Q: The target is a DUF7674 domain-containing protein from Pseudomonadota, possibly just one domain of it.

Target sequence: MNQKAHRSQLIAAIKEKFPELRAEINQERGLLLYEVAVLIRFVQAKIDLGDRESVPVAYQLLNEFYMNGNLAVSSIIRDAVAEDLVLTQTKSLDRTWAFSLLPAALKAERKAWFEFMGYKPE

Starting nanobody, numbered sequentially along the chain: QVQLQESGGGLVQAGGSLRLSCAASGYIFNYNARGWYRQAPGKEREFVAAITYRGTTAYADSVKGRFTISRDNAKNTVYLQMNSLKPEDTAVYYCAAWKIRDFEIDYWGQGTQVTVSS

A: All structures and binding outcomes here are computed predictions, not measurements.

Q: The first design makes A58E in the binder's CDR2. The starting nanobody has no reliable docking position, so Ala58 has no contacts to cite. Should the variant bind worse?

A: No, it is predicted to bind far better and becomes the current lead. Glu58 forms a salt bridge with target Arg7, packs against Leu31 and Leu32, and hydrogen-bonds to the backbone of Leu32 and Leu33. Its carboxylate probably supplies an anchor that alanine cannot.

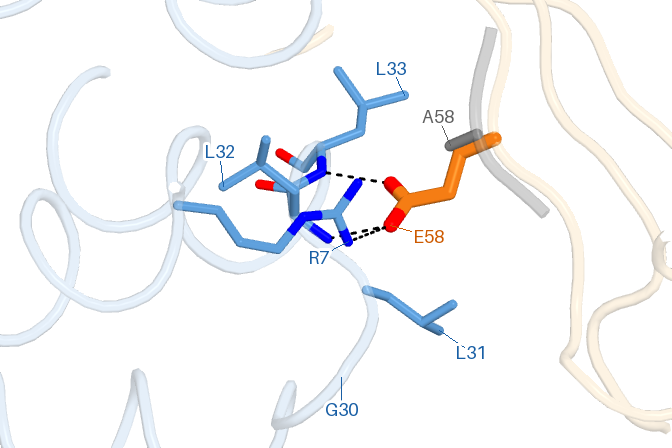
A58E beside target Arg7 and Gly30 to Leu33, with the old side chain gray, the new one orange and target residues blue. Each close-up shows one of several predicted models, with close polar atoms joined by dashes; some don't hold up in repeat predictions, and the text doesn't count them.

Q: Binder Tyr53, in CDR2, rests against target Trp113, Phe116 and Met117. What does Y53K do to complex formation?

A: It is predicted to be strongly disfavoured. Lys53 still reaches Trp113 and Met117 but loses Phe116. A flexible, charged chain is probably a poor replacement for a ring on this hydrophobic patch.

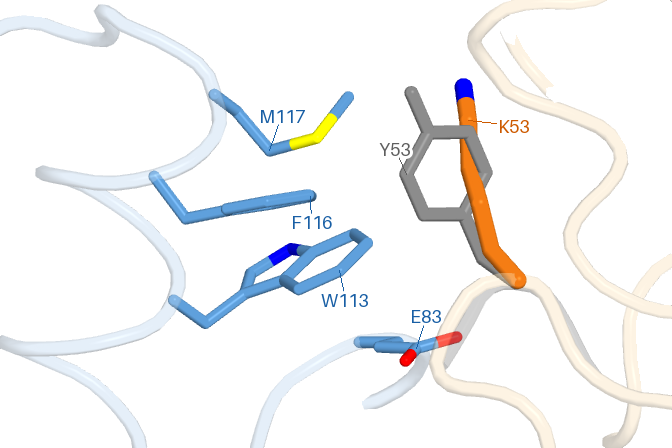
Y53K with target Glu83, Trp113, Phe116 and Met117.

Q: Binder Ala50, also in CDR2, only grazes target Leu33. Does A50V favour or disfavour binding?

A: It disfavours binding in the model. Val50 packs against Leu33, but binder Ile100 loses target Asp79 and Ala80. The extra bulk may shift the neighbouring loop out of place.

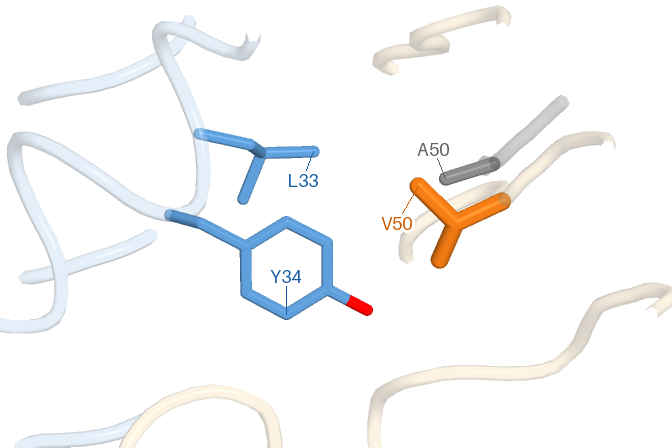
A50V with target Leu33 and Tyr34.

Q: In CDR1, binder Asn32 lies against target Glu83 and hydrogen-bonds to its backbone. Is the effect of N32Y on affinity positive, negative or null?

A: The predicted effect is strongly negative. Tyr32 makes no lasting contact with the target. The ring is probably too large to fit where asparagine sits.

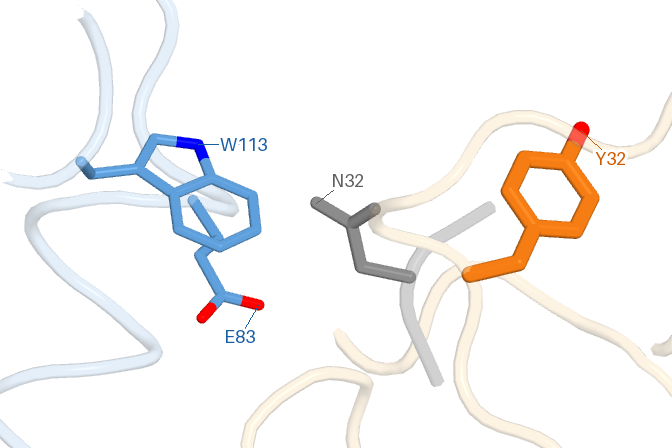
N32Y with target Glu83 and Trp113.

Q: Binder Ile100, in CDR3, packs against target Leu33, Asp79, Ala80 and Asp84, and its backbone hydrogen-bonds to Asp84. How does I100P bind compared with the current lead?

A: Much more weakly, by prediction. Pro100 keeps only Leu33, and binder Arg101 loses its backbone hydrogen bond to target Arg41. Proline has no amide hydrogen to donate and restricts the backbone, which probably distorts the loop as well as reducing its packing.

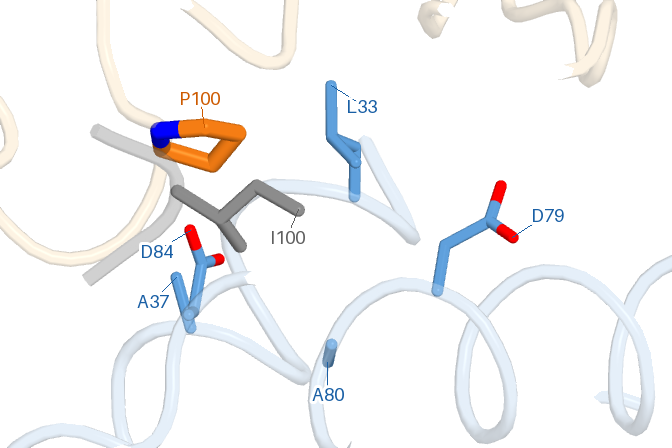
I100P with target Leu33, Ala37, Asp79, Ala80 and Asp84.

Q: Which way does affinity move if that same isoleucine is replaced through I100L?

A: Downward, in the model. Leu100 keeps the backbone hydrogen bond and most of the packing but loses target Ala80, while binder Arg101 loses its salt bridge with Asp84. The two side chains are isomers, so shape seems to matter, perhaps isoleucine's branch next to the backbone.

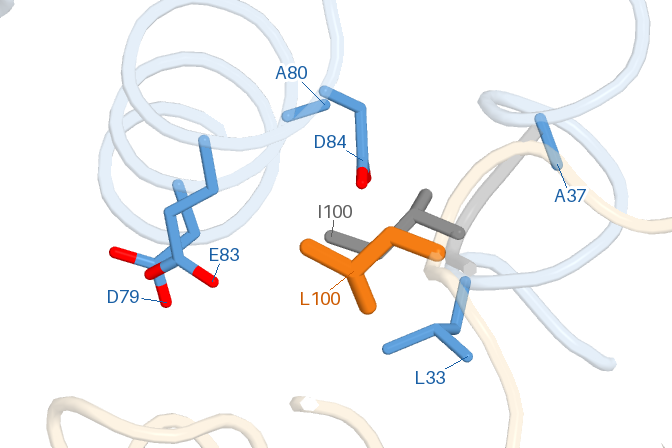
I100L with target Leu33, Ala37, Asp79, Ala80, Glu83 and Asp84.

Q: Binder Thr52, in CDR2, packs against target Asp79 and hydrogen-bonds to it. Should T52A bind worse?

A: Yes, it is predicted to bind far worse. The model no longer places the binder reliably, so no new contacts can be described. The threonine's hydroxyl and snug fit probably help fix CDR2 on Asp79.

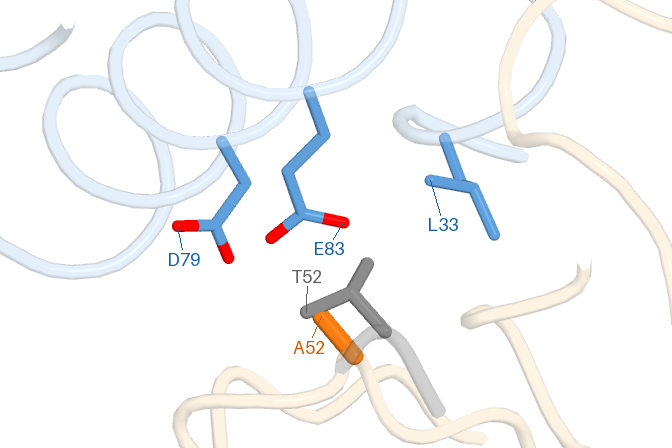
T52A with target Leu33, Asp79 and Glu83.

Q: Next comes A33V+R101G. Binder Ala33, in CDR1, has no stable target contact. Arg101, in CDR3, packs against target Ile40, Arg41, Gln44 and Asp84, with a salt bridge to Asp84 and backbone hydrogen bonds involving Arg41 and Asp84. What happens to complex formation?

A: It is predicted to be favoured, and this pair joins A58E in the current lead. Val33 just brushes target Leu33, and Gly101 keeps only a backbone hydrogen bond to Asp84. The contacts do not explain the gain. Glycine might relax the loop, or valine might brace it, but neither substitution can be credited alone.

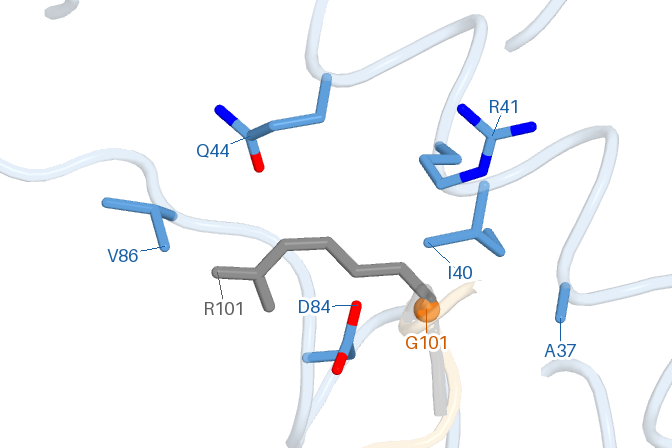
R101G with target Ala37, Ile40, Arg41, Gln44, Asp84 and Val86.

Q: Binder Arg54, in CDR2, packs against target Trp113 and Arg78, close to the latter's positive charge. Does R54S favour or disfavour binding?

A: It strongly disfavours predicted binding. Ser54 hydrogen-bonds to Arg78 and Asp79, but the packing is gone, and binder Thr56 loses target Ile76. The long side chain's surface contact apparently outweighs the repulsion.

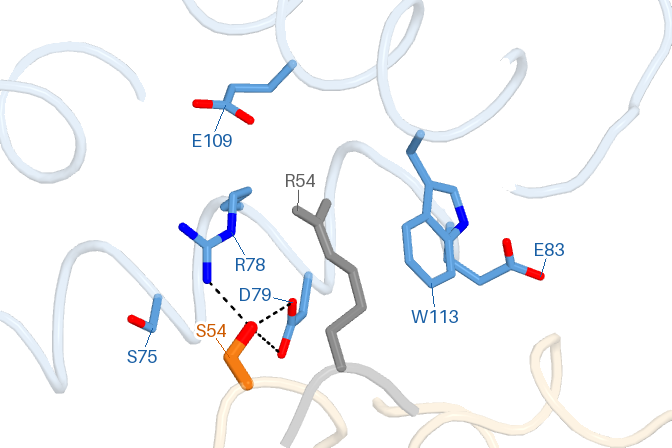
R54S with target Ser75, Arg78, Asp79, Glu83, Glu109 and Trp113.

Q: Nearby, binder Thr56 sits against target Ser75 and Ile76 and hydrogen-bonds to Arg78 and Asp79. Is the effect of T56M positive, negative or null?

A: Roughly null in the prediction, so the current lead stays. Met56 only skims target Leu32 and Ile76. The lost hydrogen bonds may be dispensable, or offset by new contacts from binder Asn32 to target Glu83 and binder Ile100 to target Ile76.

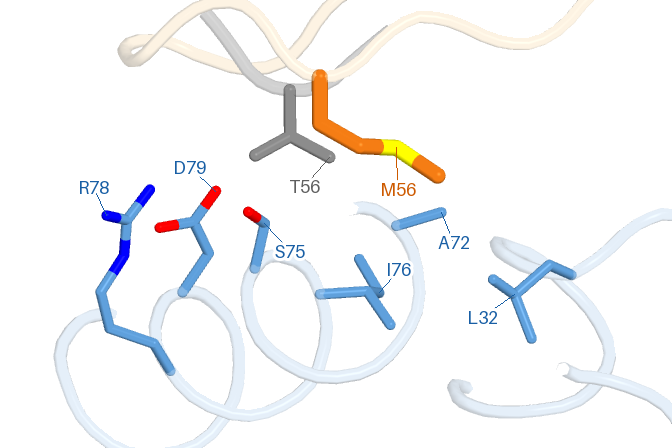
T56M with target Leu32, Ala72, Ser75, Ile76, Arg78 and Asp79.

Q: Binder Phe103, in CDR3, leans on target Arg41. How does F103R compare with the current lead?

A: It is predicted to bind more tightly and is carried forward. Arg103 still packs against Arg41 and adds a salt bridge with target Glu24. That pairing probably more than pays for bringing two positive charges together.

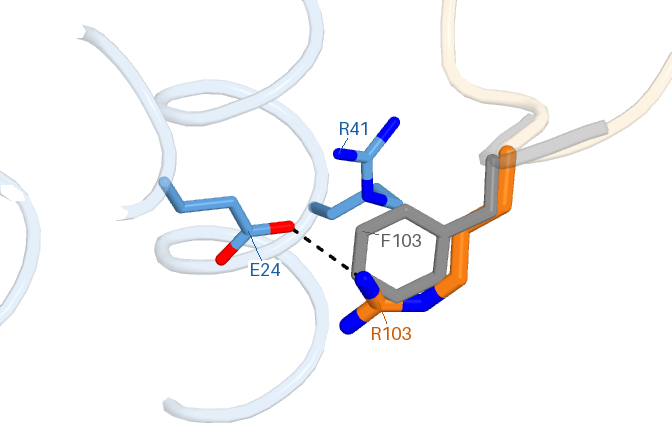
F103R with target Glu24 and Arg41.

Q: Binder Ile100 still contacts target Leu33, Asp79, Ala80 and Asp84, while the backbone of Gly101 now hydrogen-bonds to Arg41 and Asp84. Where does affinity move with I100V+G101N?

A: Predicted affinity stays about where it is, and the pair is not kept. Val100 touches only Asp79 and Ala80. Asn101 packs against target Ala37, Ile40, Ala80 and Asp84, keeps the backbone bond to Arg41 and hydrogen-bonds to the backbone of Ala80. Its gains may balance valine's losses, though their separate effects are unknown.

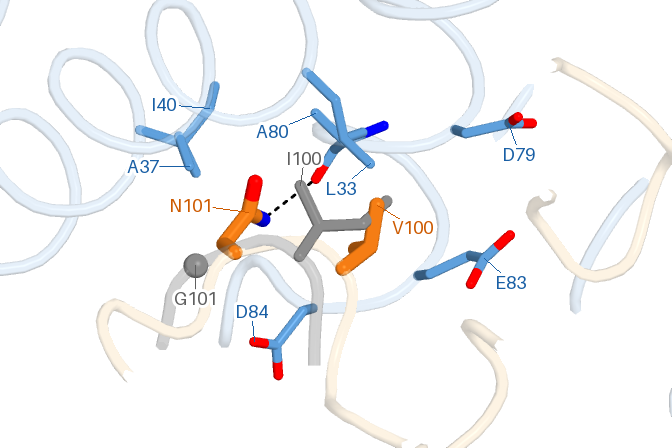
I100V+G101N with target Leu33, Ala37, Ile40, Asp79, Ala80, Glu83 and Asp84.

Q: Binder Glu58 pairs with target Arg7 and grips the stretch from Leu31 to Leu33. Should E58V bind worse?

A: Yes, far worse according to the model. Val58 merely packs against Leu33, with no salt bridge or hydrogen bonds, and binder Arg54 loses a salt bridge it has formed with target Asp79. Alanine also fares poorly here, which suggests that the carboxylate matters despite the surrounding leucines.

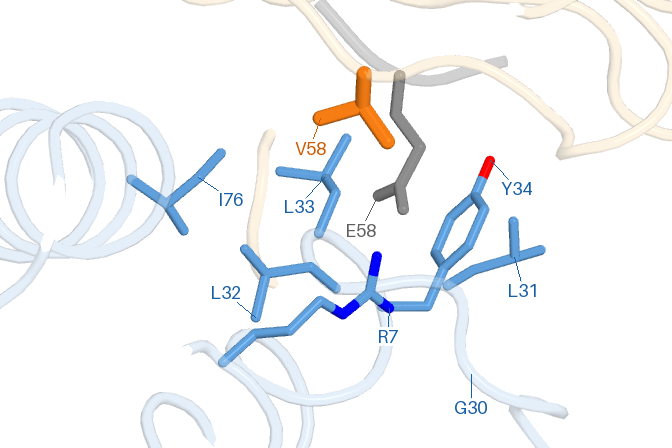
E58V with target Arg7, Gly30 to Tyr34, and Ile76.

Q: Binder Tyr53 remains against target Trp113, Phe116 and Met117. What does Y53R do to complex formation?

A: It is predicted to be disfavoured. Arg53 gains a salt bridge with target Glu83 and keeps Trp113, but leaves Phe116 and Met117. The new charge pair seems unable to replace the hydrophobic coverage.

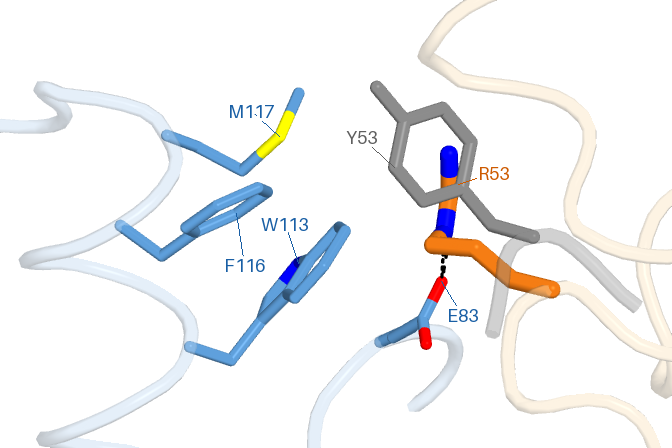
Y53R with target Glu83, Trp113, Phe116 and Met117.

Q: Does Y53F, which removes that tyrosine's hydroxyl, favour or disfavour binding?

A: Neither to any clear degree in the model, so tyrosine stays. Phe53 packs against the same three target residues, suggesting that the hydroxyl adds little.

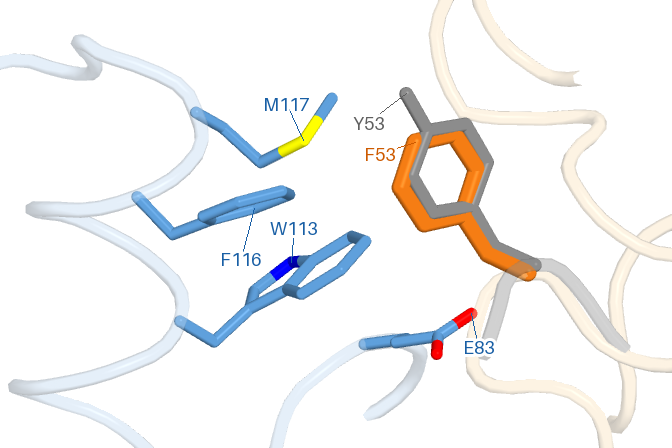
Y53F with target Glu83, Trp113, Phe116 and Met117.

Q: In the current lead, binder Asn32 makes only glancing contact with target Glu83 and Trp113. Is the effect of N32S positive, negative or null?

A: Essentially null, as predicted, and asparagine stays. Ser32 hydrogen-bonds to Glu83, while binder Ile100 loses its backbone bond to target Asp84. Given the earlier result with tyrosine, this position seems to suit small polar residues.

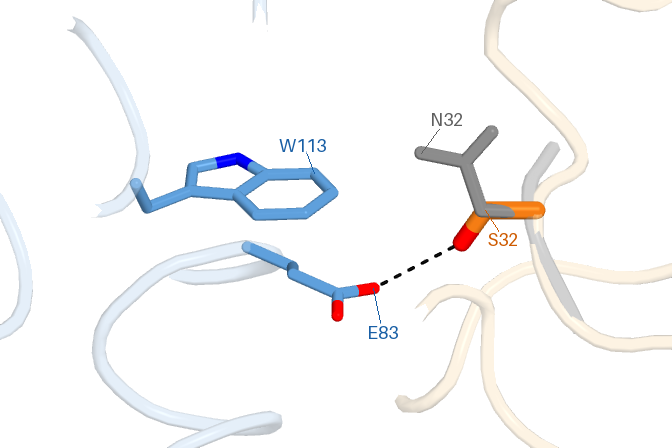
N32S with target Glu83 and Trp113.

Q: How does Y53M bind, with methionine replacing the binder's ring against target Trp113, Phe116 and Met117?

A: About as well as the current lead, by prediction, so it is not adopted. Met53 covers all three residues, although binder Phe29 loses target Tyr119. The patch appears to need hydrophobic coverage but not necessarily an aromatic ring.

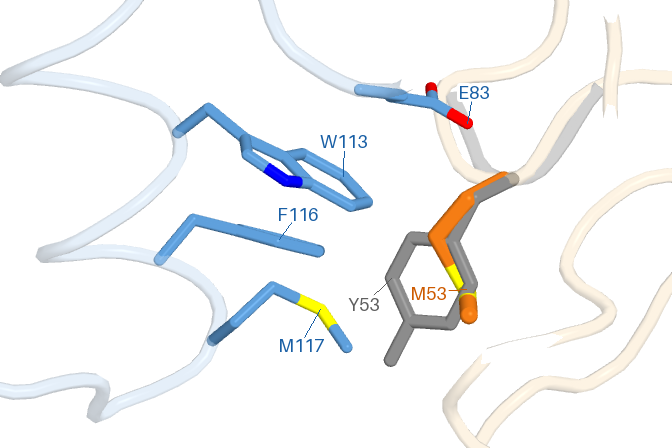
Y53M with target Glu83, Trp113, Phe116 and Met117.

Q: Which design is best overall?

A: The one carrying A33V+A58E+R101G+F103R. It has a confidently modelled interface and is predicted to bind far better than the start.

Final sequence: QVQLQESGGGLVQAGGSLRLSCAASGYIFNYNVRGWYRQAPGKEREFVAAITYRGTTEYADSVKGRFTISRDNAKNTVYLQMNSLKPEDTAVYYCAAWKIGDREIDYWGQGTQVTVSS

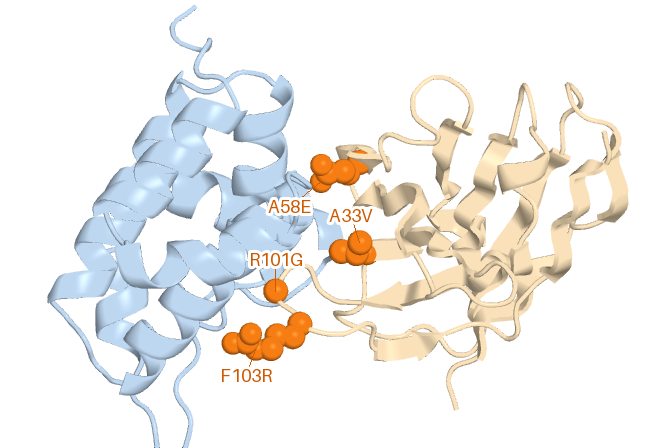
The final complex, with the target pale blue, the binder pale orange and the side chains that differ from the start as orange spheres.

Q: What does this target want from a binder?

A: In CDR2, the predictions favour glutamate at 58 for target Arg7 and the Leu32 and Leu33 backbone, and threonine at 52 for Asp79. They favour a sizeable hydrophobic residue at 53, whether tyrosine, phenylalanine or methionine, against Trp113, Phe116 and Met117, with arginine at 54 lying on Arg78 and Trp113.

In CDR3, they favour isoleucine at 100 between target Leu33 and Asp84, and arginine at 103 to reach Glu24. Glycine at 101 and valine at 33 are supported only as a pair. Binder position 56 tolerates methionine, and 32 accepts asparagine or serine.

The predictions argue against added bulk at binder positions 32 and 50, positive charge at 53, shortening 52 or 54, a small nonpolar residue at 58, and proline or leucine at 100.